Redesigning a minibinder for a fish pyrin domain, round by round

The target is a pyrin domain-containing protein from Cyprinodon variegatus, and the binder is an 84-residue minibinder.

Target sequence: MYSEENLSDFMDELTDDEFRRFKWHLKKETWNNIPPIKQAQLDKCDRLDTVDLMVQKYQLSGAATVMGIILEKQSRNDLINQTVSNLSPTRPI
Starting binder sequence: SSDKEAKEILEIVNDTIDQQTKKAIKKAKSKKQKKKLKKAKKIVKKAAKKKIKEAKKNGELNPVFFLLYALKLMRLLFAKIFSQ

This is the structural model for those sequences.
Amino acid sequence: MYSEENLSDFMDELTDDEFRRFKWHLKKETWNNIPPIKQAQLDKCDRLDTVDLMVQKYQLSGAATVMGIILEKQSRNDLINQTVSNLSPTRPI
Amino acid sequence: SSDKEAKEILEIVNDTIDQQTKKAIKKAKSKKQKKKLKKAKKIVKKAAKKKIKEAKKNGELNPVFFLLYALKLMRLLFAKIFSQ
């Protein structure tokens, strides 16, 4: 069963620049007609706080979905490739 | 149970594929592009289902992996369709 910890593992793969960009995307993302998380809330969040806030706002499944959308948006090729390679280098594509 | 979890993850991934395809169809400029996008949607859903089924055998089910896989595949296929 996946958990909030599994989501936080993806956030730990981000550099500080990538995490800053993740929050930039997050404040713009409307999901399921729910308004985005406000910039003021995000400014004080580290990686774990951000996942917590996403789960509180979107529930676990919604947080996973929003995370996947944002990670794909900001990773043109490198982050998605790095995530797949680092997490499962032996998995066939 | 892992069967219940796999079904939930597949639903999340399929719903996301549907929403992203609807956005792409709105950008399409011809009926031919729309038809190709709907075909690509089916390809991505089939590939994601296969990946989830394989991961279920190994007992590791993280929805973000399958979302990233599906979204990347969609981006590649959609870019090809819009470049034609």
């Amino acid at each position: 069963m996946y958990s909030e910890e599994n989501l936080s593992d993806f956030m730990d793969e981000l550099t500080d620049d990538e995490f800053r960009r993740f929050k930039w995307h997050l404040k713009k993302e409307t999901w399921n007609n729910i308004p985005p998380i406000k910039q003021a809330q995000l400014d004080k969040c580290d990686r774990l706080d951000t996942v917590d806030l996403m789960v509180q706002k979107y529930q676990l499944s919604g947080a996973a979905t929003v995370m996947g959308i944002i990670l794909e948006k900001q990773s043109r090729n490198d982050l998605i490739n790095q995530t797949v390679s680092n997490l499962s280098p032996t998995r066939p594509i | 149970s892992s069967d219940k979890e796999a079904k939930e993850i597949l639903e999340i991934v399929n719903d996301t594929i549907d929403q992203q395809t609807k956005k792409a169809i709105k950008k399409a400029k011809s009926k031919k592009q729309k038809k190709k996008l709907k075909k690509a949607k089916k390809i991505v859903k089939k590939a994601a289902k296969k990946k989830i089924k394989e991961a279920k055998k190994n007992g590791e089910l993280n929805p973000v992996f399958f979302l990233l896989y599906a979204l990347k595949l969609m981006r590649l296929l959609f870019a090809k369709i819009f470049s034609q």

Everything reported here, structures and outcomes alike, comes from computation; none of it has been measured in a laboratory.

The first round makes three replacements in the starting design, which is the first incumbent: K51W, L71N and K72N. Lys51, on the binder's second helix, only brushes the target's Ile93. Leu71, on the third helix, packs against the target's Gly68, Ile69 and Glu72, and its neighbor Lys72 lightly touches that same Glu72. The triple variant ranks far worse, and the incumbent stays. The model no longer finds a docked arrangement it trusts, so there are no new contacts to read. A likely contributor is L71N, which puts a polar side chain where a greasy one was packed, though the three changes can't be separated.

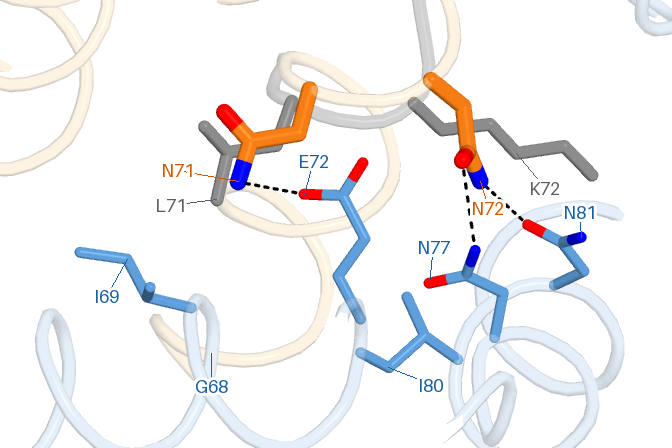
Close-up of L71N and K72N, with the old side chains in gray, the new ones in orange and target residues including Gly68, Ile69 and Glu72 in blue. Throughout, dashed lines are the polar contacts of just the one model drawn; some don't hold up in repeat predictions, and the text doesn't count them.

The second round returns to the starting design with I12L, N62T and R75K. Ile12, on the first helix, packs on the target's Ser61. Asn62, in the loop before the third helix, sits lightly against Tyr2, Asn6 and Phe10 of the target. Arg75, on the third helix, packs on the target's Glu72 and forms a salt bridge with it. This combination is predicted to destabilize the complex badly, and it is dropped. The binding pose becomes unreliable. All three replacements are conservative, and nothing in the contacts says which one does the harm.

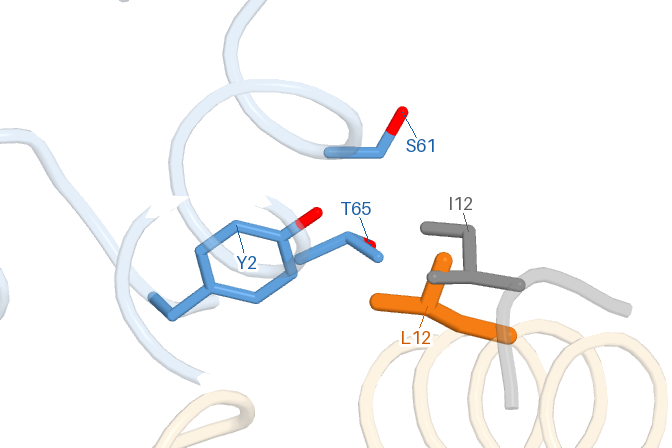
Close-up of I12L, with the target's Tyr2, Ser61 and Thr65.

Next come four replacements: I9M, F65M, K72S and R75M. Ile9 has no lasting contact with the target, while Phe65, near the start of the third helix, packs on the target's Phe10. Lys72 and Arg75 both lie near the target's Glu72, the first loosely and the second through its salt bridge. Predicted affinity drops sharply, and the incumbent is kept. No dependable pose remains. Two positive charges facing an acidic residue have been removed, which probably hurts, but the changes at 9 and 65 may matter too.

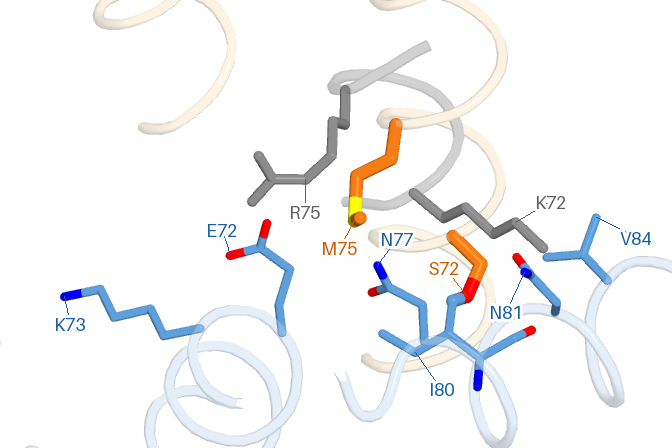
Close-up of R75M and K72S, with target residues including Glu72, Asn77 and Ile80.

The fourth round combines L61V, F65E and L68R. Leu61, in the loop, just reaches the target's Tyr2. Phe65 packs on Phe10, and Leu68, one turn further along the helix, packs on the target's Leu71, Glu72 and Ile80. The result ranks far below the incumbent, which stays in place. Again the model can't place the binder with confidence. The likeliest reason is that two charged side chains now stand where nonpolar ones met a largely nonpolar surface.

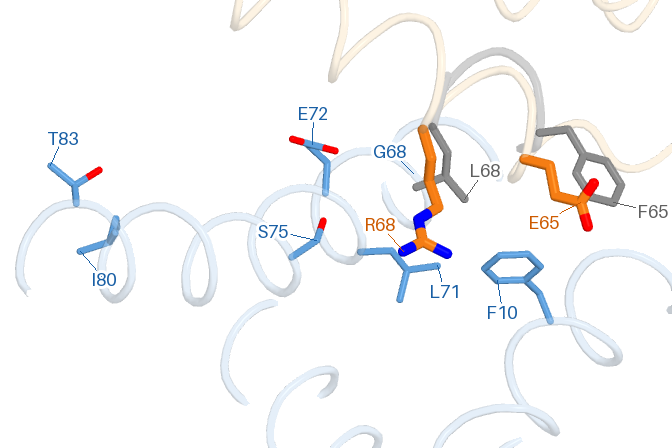
Close-up of L68R and F65E, with target residues including Phe10, Leu71, Glu72 and Ile80.

The fifth round is a single replacement, E54A. Glu54 is on the second helix and has no steady contact with the target. The variant ranks about level with the incumbent, so it isn't carried forward. Ala54 makes no steady contact either, and that is probably why so little changes: this side chain plays no visible part in the interface.

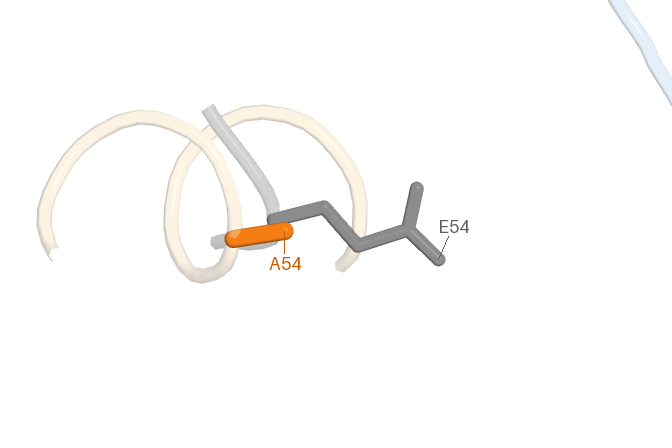
Close-up of E54A, where no target residue is close enough to be drawn.

Four replacements follow: T16Y, Q20L, K51R and P63I. Thr16 and Gln20, on the first helix, graze the target's Thr65 and Ile69. Lys51 brushes Ile93, and Pro63, which opens the third helix, packs on the target's Tyr2 and Ala64. The variant is predicted to bind far less well, and the incumbent survives. Its pose can't be relied on. Tyrosine is much larger than threonine and may crowd the spot by Thr65, but the other three changes are equally open to blame.

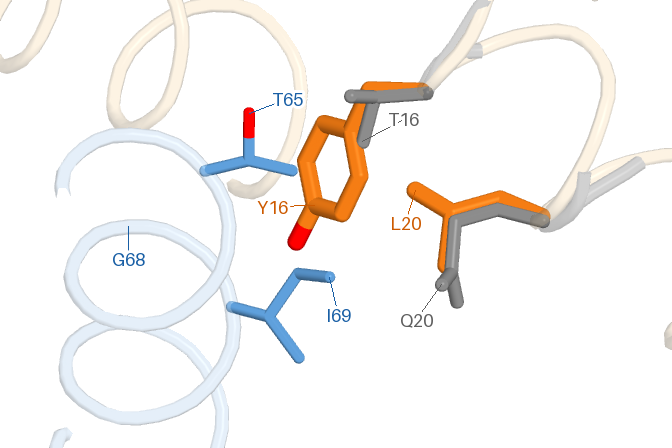
Close-up of T16Y and Q20L, with the variant laid onto the earlier design's pose beside the target's Thr65, Gly68 and Ile69.

Round seven revisits some of those positions with T16D, K51M, L61I and P63W. The old contacts are as before: Thr16 at Thr65, Lys51 at Ile93, Leu61 at Tyr2, and Pro63 against Tyr2 and Ala64. This set also ranks far worse and is discarded. The docking is again uncertain. Tryptophan is far bulkier than proline and may not fit beside Tyr2 and Ala64, although the round can't show that P63W is the cause.

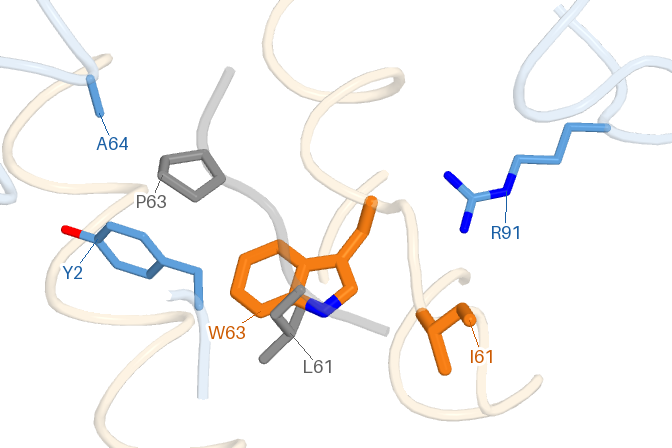
Close-up of P63W and L61I, with the variant laid onto the earlier design's pose near the target's Tyr2, Ala64 and Arg91.

The eighth round makes the replacements E5P, E60H and L68P. Glu5, near the start of the first helix, packs on the target's Met1, and its side chain hydrogen-bonds to the backbone of Met1 and Tyr2. Glu60, in the loop, has no steady contact. Leu68 packs on Leu71, Glu72 and Ile80. The complex is predicted to be strongly destabilized, so the incumbent holds. No convincing pose is left. Proline tends to disrupt a helix when placed inside one, which makes L68P a plausible culprit, but not a proven one.

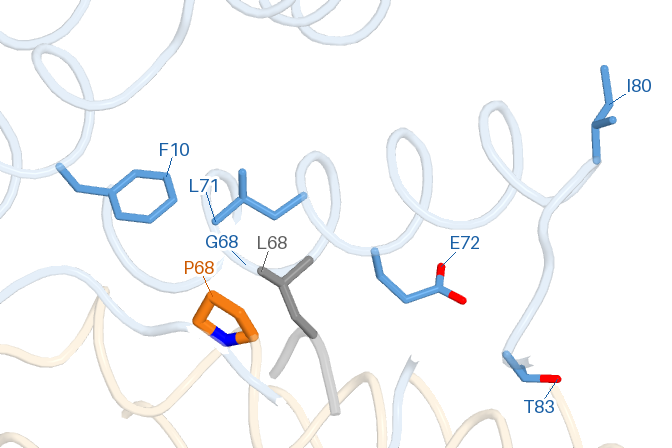
Close-up of L68P, with target residues including Leu71, Glu72 and Ile80.

Round nine changes one residue, V64I. Val64, on the first turn of the third helix, packs on the target's Phe10, Ala64 and Met67. The variant ranks worse, though not as drastically as the multiple changes above, and the incumbent stays. The pose loses the model's confidence. Since isoleucine is only slightly larger than valine and just as nonpolar, the contacts offer no clear explanation.

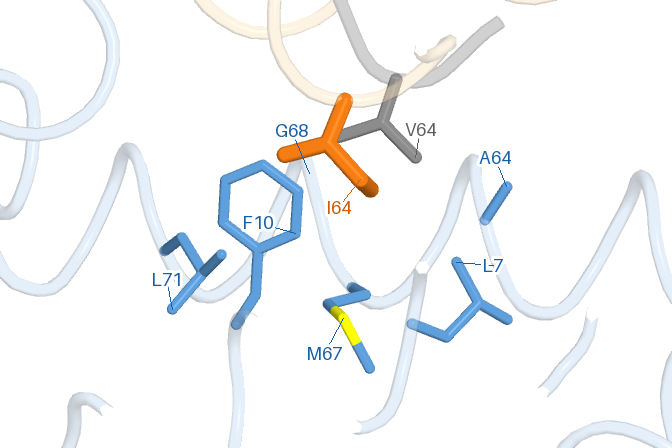
Close-up of V64I, with target residues including Phe10, Ala64 and Met67.

The tenth round brings I12L back, now alongside N58K and K72R. Ile12 packs on Ser61, Asn58 on the second helix touches nothing steadily, and Lys72 only skims Glu72. This time predicted affinity increases, and the triple variant becomes the incumbent. Leu12 packs on Tyr2 as well as Ser61, and Arg72 packs on the target's Asn77 and Ile80. Lys58 remains without steady contact. Elsewhere, Asn62 gains a hydrogen bond from its side chain to the backbone of Asn6, and Val64 reaches Leu7, while Pro63 and Val64 both let go of Ala64. Arginine's longer side chain may explain the wider reach at position 72, but the gain belongs to the three changes together.

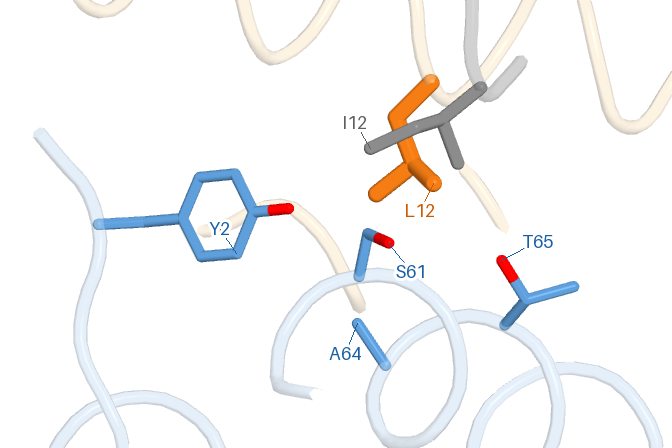
Close-up of I12L, with target residues including Tyr2, Ser61 and Thr65.

From this new incumbent, the next round makes E5R, I9M, L12G and P63K. Glu5 hydrogen-bonds to the backbone of Met1 and packs on that residue. Ile9 packs on Tyr2, Leu12 on Tyr2 and Ser61, and Pro63 on Tyr2 and Asn6. The outcome is a far lower rank, and the incumbent is unchanged. The model has no firm placement for the variant. L12G leaves no side chain to meet Tyr2, a likely loss, but one of four possible ones.

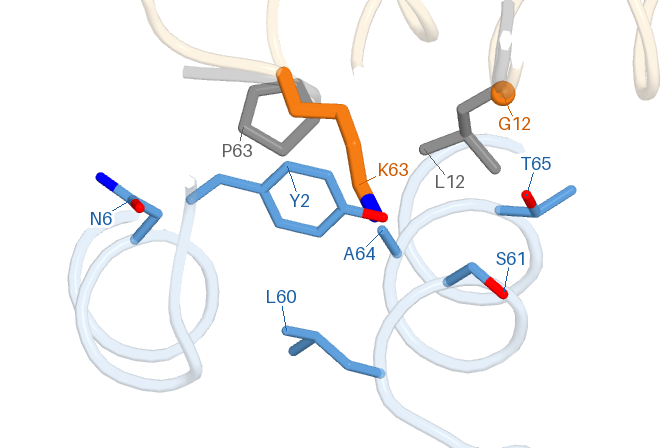
Close-up of P63K and L12G, with the variant laid onto the earlier design's pose near target residues including Tyr2, Asn6 and Ser61.

Round twelve is the single replacement L68V. Leu68 packs on the target's Leu71, Glu72 and Ile80. The variant ranks better and is carried forward as the incumbent. Val68 keeps Leu71 and Ile80, gives up Glu72 and now packs on Gly68, while nearby Val64 loses Leu7. With only one change made, the gain can be assigned to it: a smaller nonpolar side chain probably suits the surface beside Gly68 better.

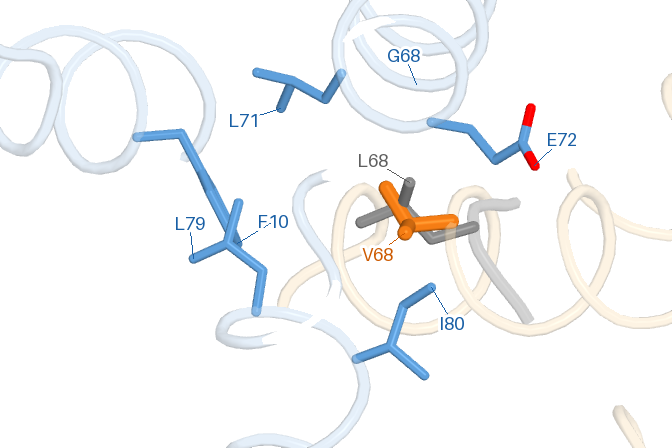
Close-up of L68V, with target residues including Gly68, Leu71, Glu72 and Ile80.

The thirteenth round combines E54N, P63L and F65W. Glu54 still has no steady contact, Pro63 packs on Tyr2 and Asn6, and Phe65 packs on Phe10 and Thr83. Predicted affinity falls steeply, and the variant is set aside. The pose is no longer credible. Tryptophan keeps the aromatic character of phenylalanine but is larger, so crowding near Phe10 is possible; P63L could equally be at fault.

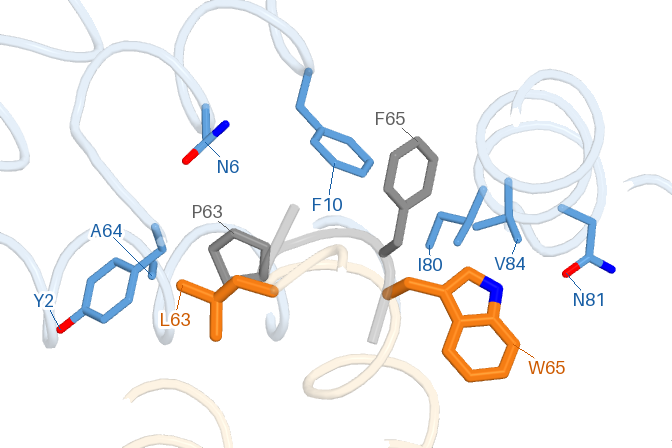
Close-up of F65W and P63L, with target residues including Tyr2, Asn6 and Phe10.

Round fourteen makes Q19N, E54Y and L71M. Gln19, on the first helix, lightly touches the target's Trp31. Glu54 faces no target residue steadily, and Leu71 packs on Gly68, Ile69 and Glu72. The variant ranks worse, so the incumbent remains. Here the binder shifts in its pose. Asn19 loses Trp31, Tyr54 finds no partner, and Met71 keeps Ile69 and Glu72 but not Gly68. Glu5 gains a hydrogen bond to the backbone of Tyr2, yet Leu12 no longer packs on Tyr2. Asparagine is shorter than glutamine, which may account for the lost touch on Trp31.

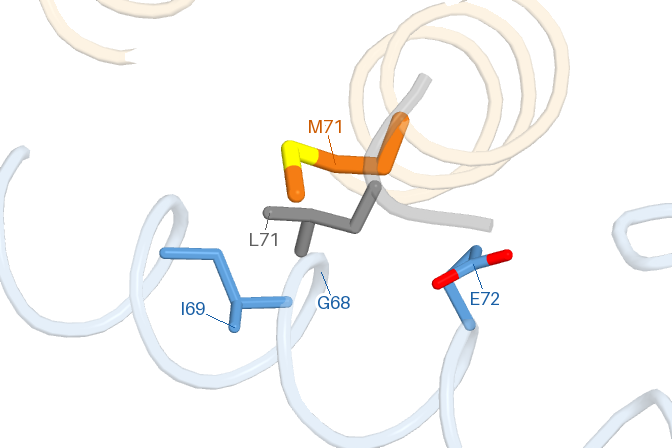
Close-up of L71M, with the target's Gly68, Ile69 and Glu72.

The fifteenth round is L12R alone. Leu12 packs on Tyr2 and Ser61. The replacement is predicted to destabilize the complex severely, and it is rejected. No reliable pose survives. Because nothing else changes, the loss is due to this residue, most likely because a charged side chain replaces a nonpolar one against Tyr2.

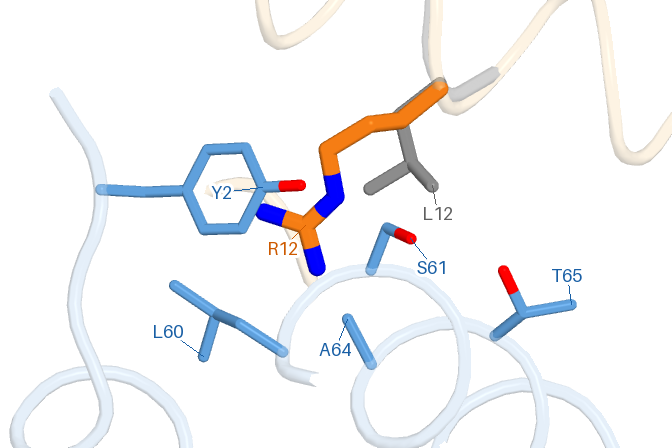
Close-up of L12R, with the variant laid onto the earlier design's pose near target residues including Tyr2, Ser61 and Thr65.

Round sixteen pairs two interface changes, L71V and R72K, with K57R on the second helix. Lys57 has no steady contact. Leu71 packs on Gly68, Ile69 and Glu72, and Arg72 forms a salt bridge with Glu72 while packing on Ile80. The variant ranks far worse, and the incumbent stays. Arg57 still touches nothing steadily, Val71 keeps only Glu72, and Lys72 packs on Glu72 without the salt bridge or the contact with Ile80. Valine's shorter side chain plausibly costs it Gly68 and Ile69, but R72K may share the blame.

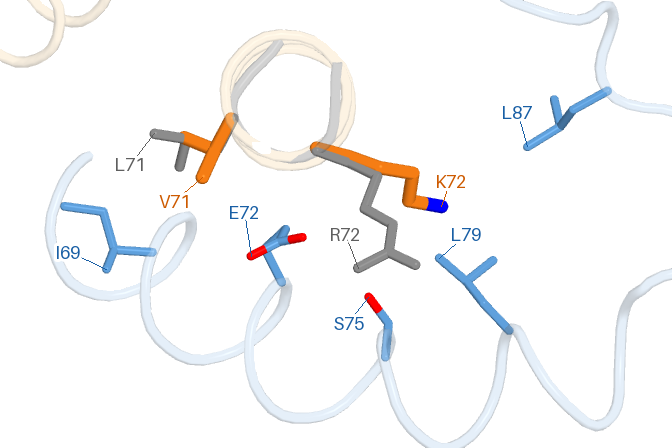
Close-up of R72K and L71V, with the old binder laid onto the new pose near target residues including Ile69 and Glu72.

The seventeenth round makes E8D, K51Q, V64I and F65P. Glu8, on the first helix, packs on Met1, and Lys51 loosely touches Val84 and Leu87. Val64 packs on Phe10 and Met67, and Phe65 on Phe10 and Thr83. The combination ranks better and becomes the incumbent. Asp8 adds Tyr2 to Met1, and Gln51 keeps its loose touches. Ile64 now packs on Leu7, Phe10, Ala64 and Met67, while Pro65 holds Phe10 and Thr83 and adds Leu87. V64I ranked worse on its own in the starting design, so its value may depend on its surroundings; no single change here can claim the gain.

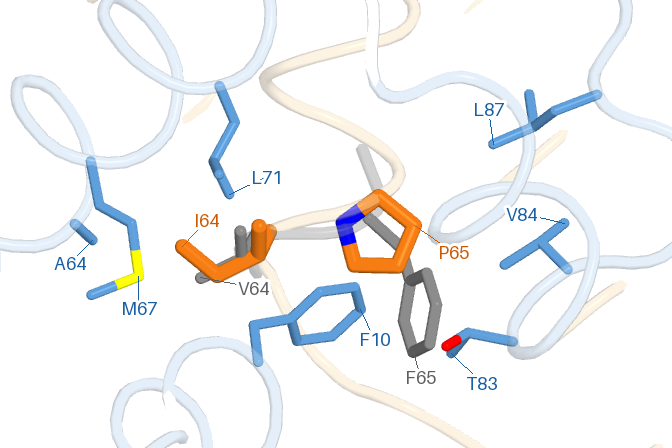
Close-up of V64I and F65P, with target residues including Phe10, Ala64, Met67 and Leu87.

That is the last round, and its variant is the overall best. It carries E8D, I12L, K51Q, N58K, V64I, F65P, L68V and K72R, ranks far better than the starting design, and has a confidently predicted interface.

Final binder sequence: SSDKEAKDILELVNDTIDQQTKKAIKKAKSKKQKKKLKKAKKIVKKAAKKQIKEAKKKGELNPIPFLVYALRLMRLLFAKIFSQ

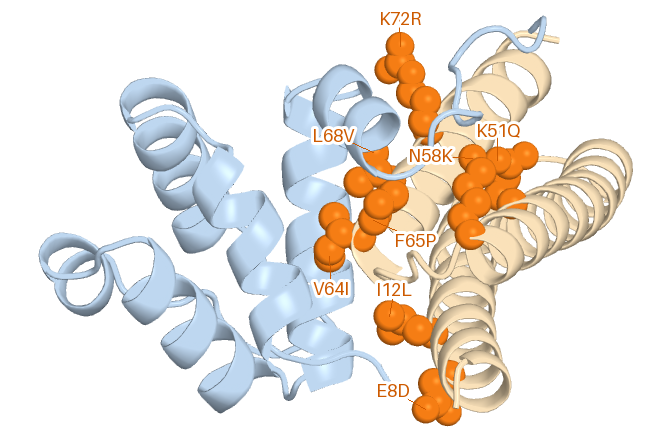
The whole final complex, with the target in pale blue, the binder in pale orange and the side chains that differ from the start as orange spheres.

What this target wants, as far as the predictions go, is a binder that meets it with its first and third helices. On the first helix, position 12 favors leucine against Tyr2 and Ser61. Arginine there fails on its own, and glycine fails in company. Close by, Ile9 also packs on Tyr2, and acidic residues at 5 and 8 sit by Met1.

At the start of the third helix, Asn62 hydrogen-bonds to the backbone of Asn6, and Pro63 packs on Tyr2 and Asn6. Every replacement of Pro63 appears in a losing set, though never alone. Positions 64 and 65 cover Phe10 and its neighbors. Isoleucine and proline serve there in the final design, but they arrived together, and isoleucine did not help by itself at the start.

Further along, position 68 calls for a modest nonpolar side chain; valine is the clearest single gain. Leucine at 71 covers Gly68, Ile69 and Glu72, and asparagine, methionine and valine all appear in losing sets. Arginines at 72 and 75 both pair with the target's acidic Glu72 in the final model, and the sets that replace either arginine, even with lysine, rank far worse.

The predictions therefore favor keeping charge out of the nonpolar patches, keeping positive charge opposite Glu72, and being wary of proline deeper in the third helix. Position 54, which touches nothing, looks like a poor place to seek gains. Where changes came together, these remain leads to check one at a time.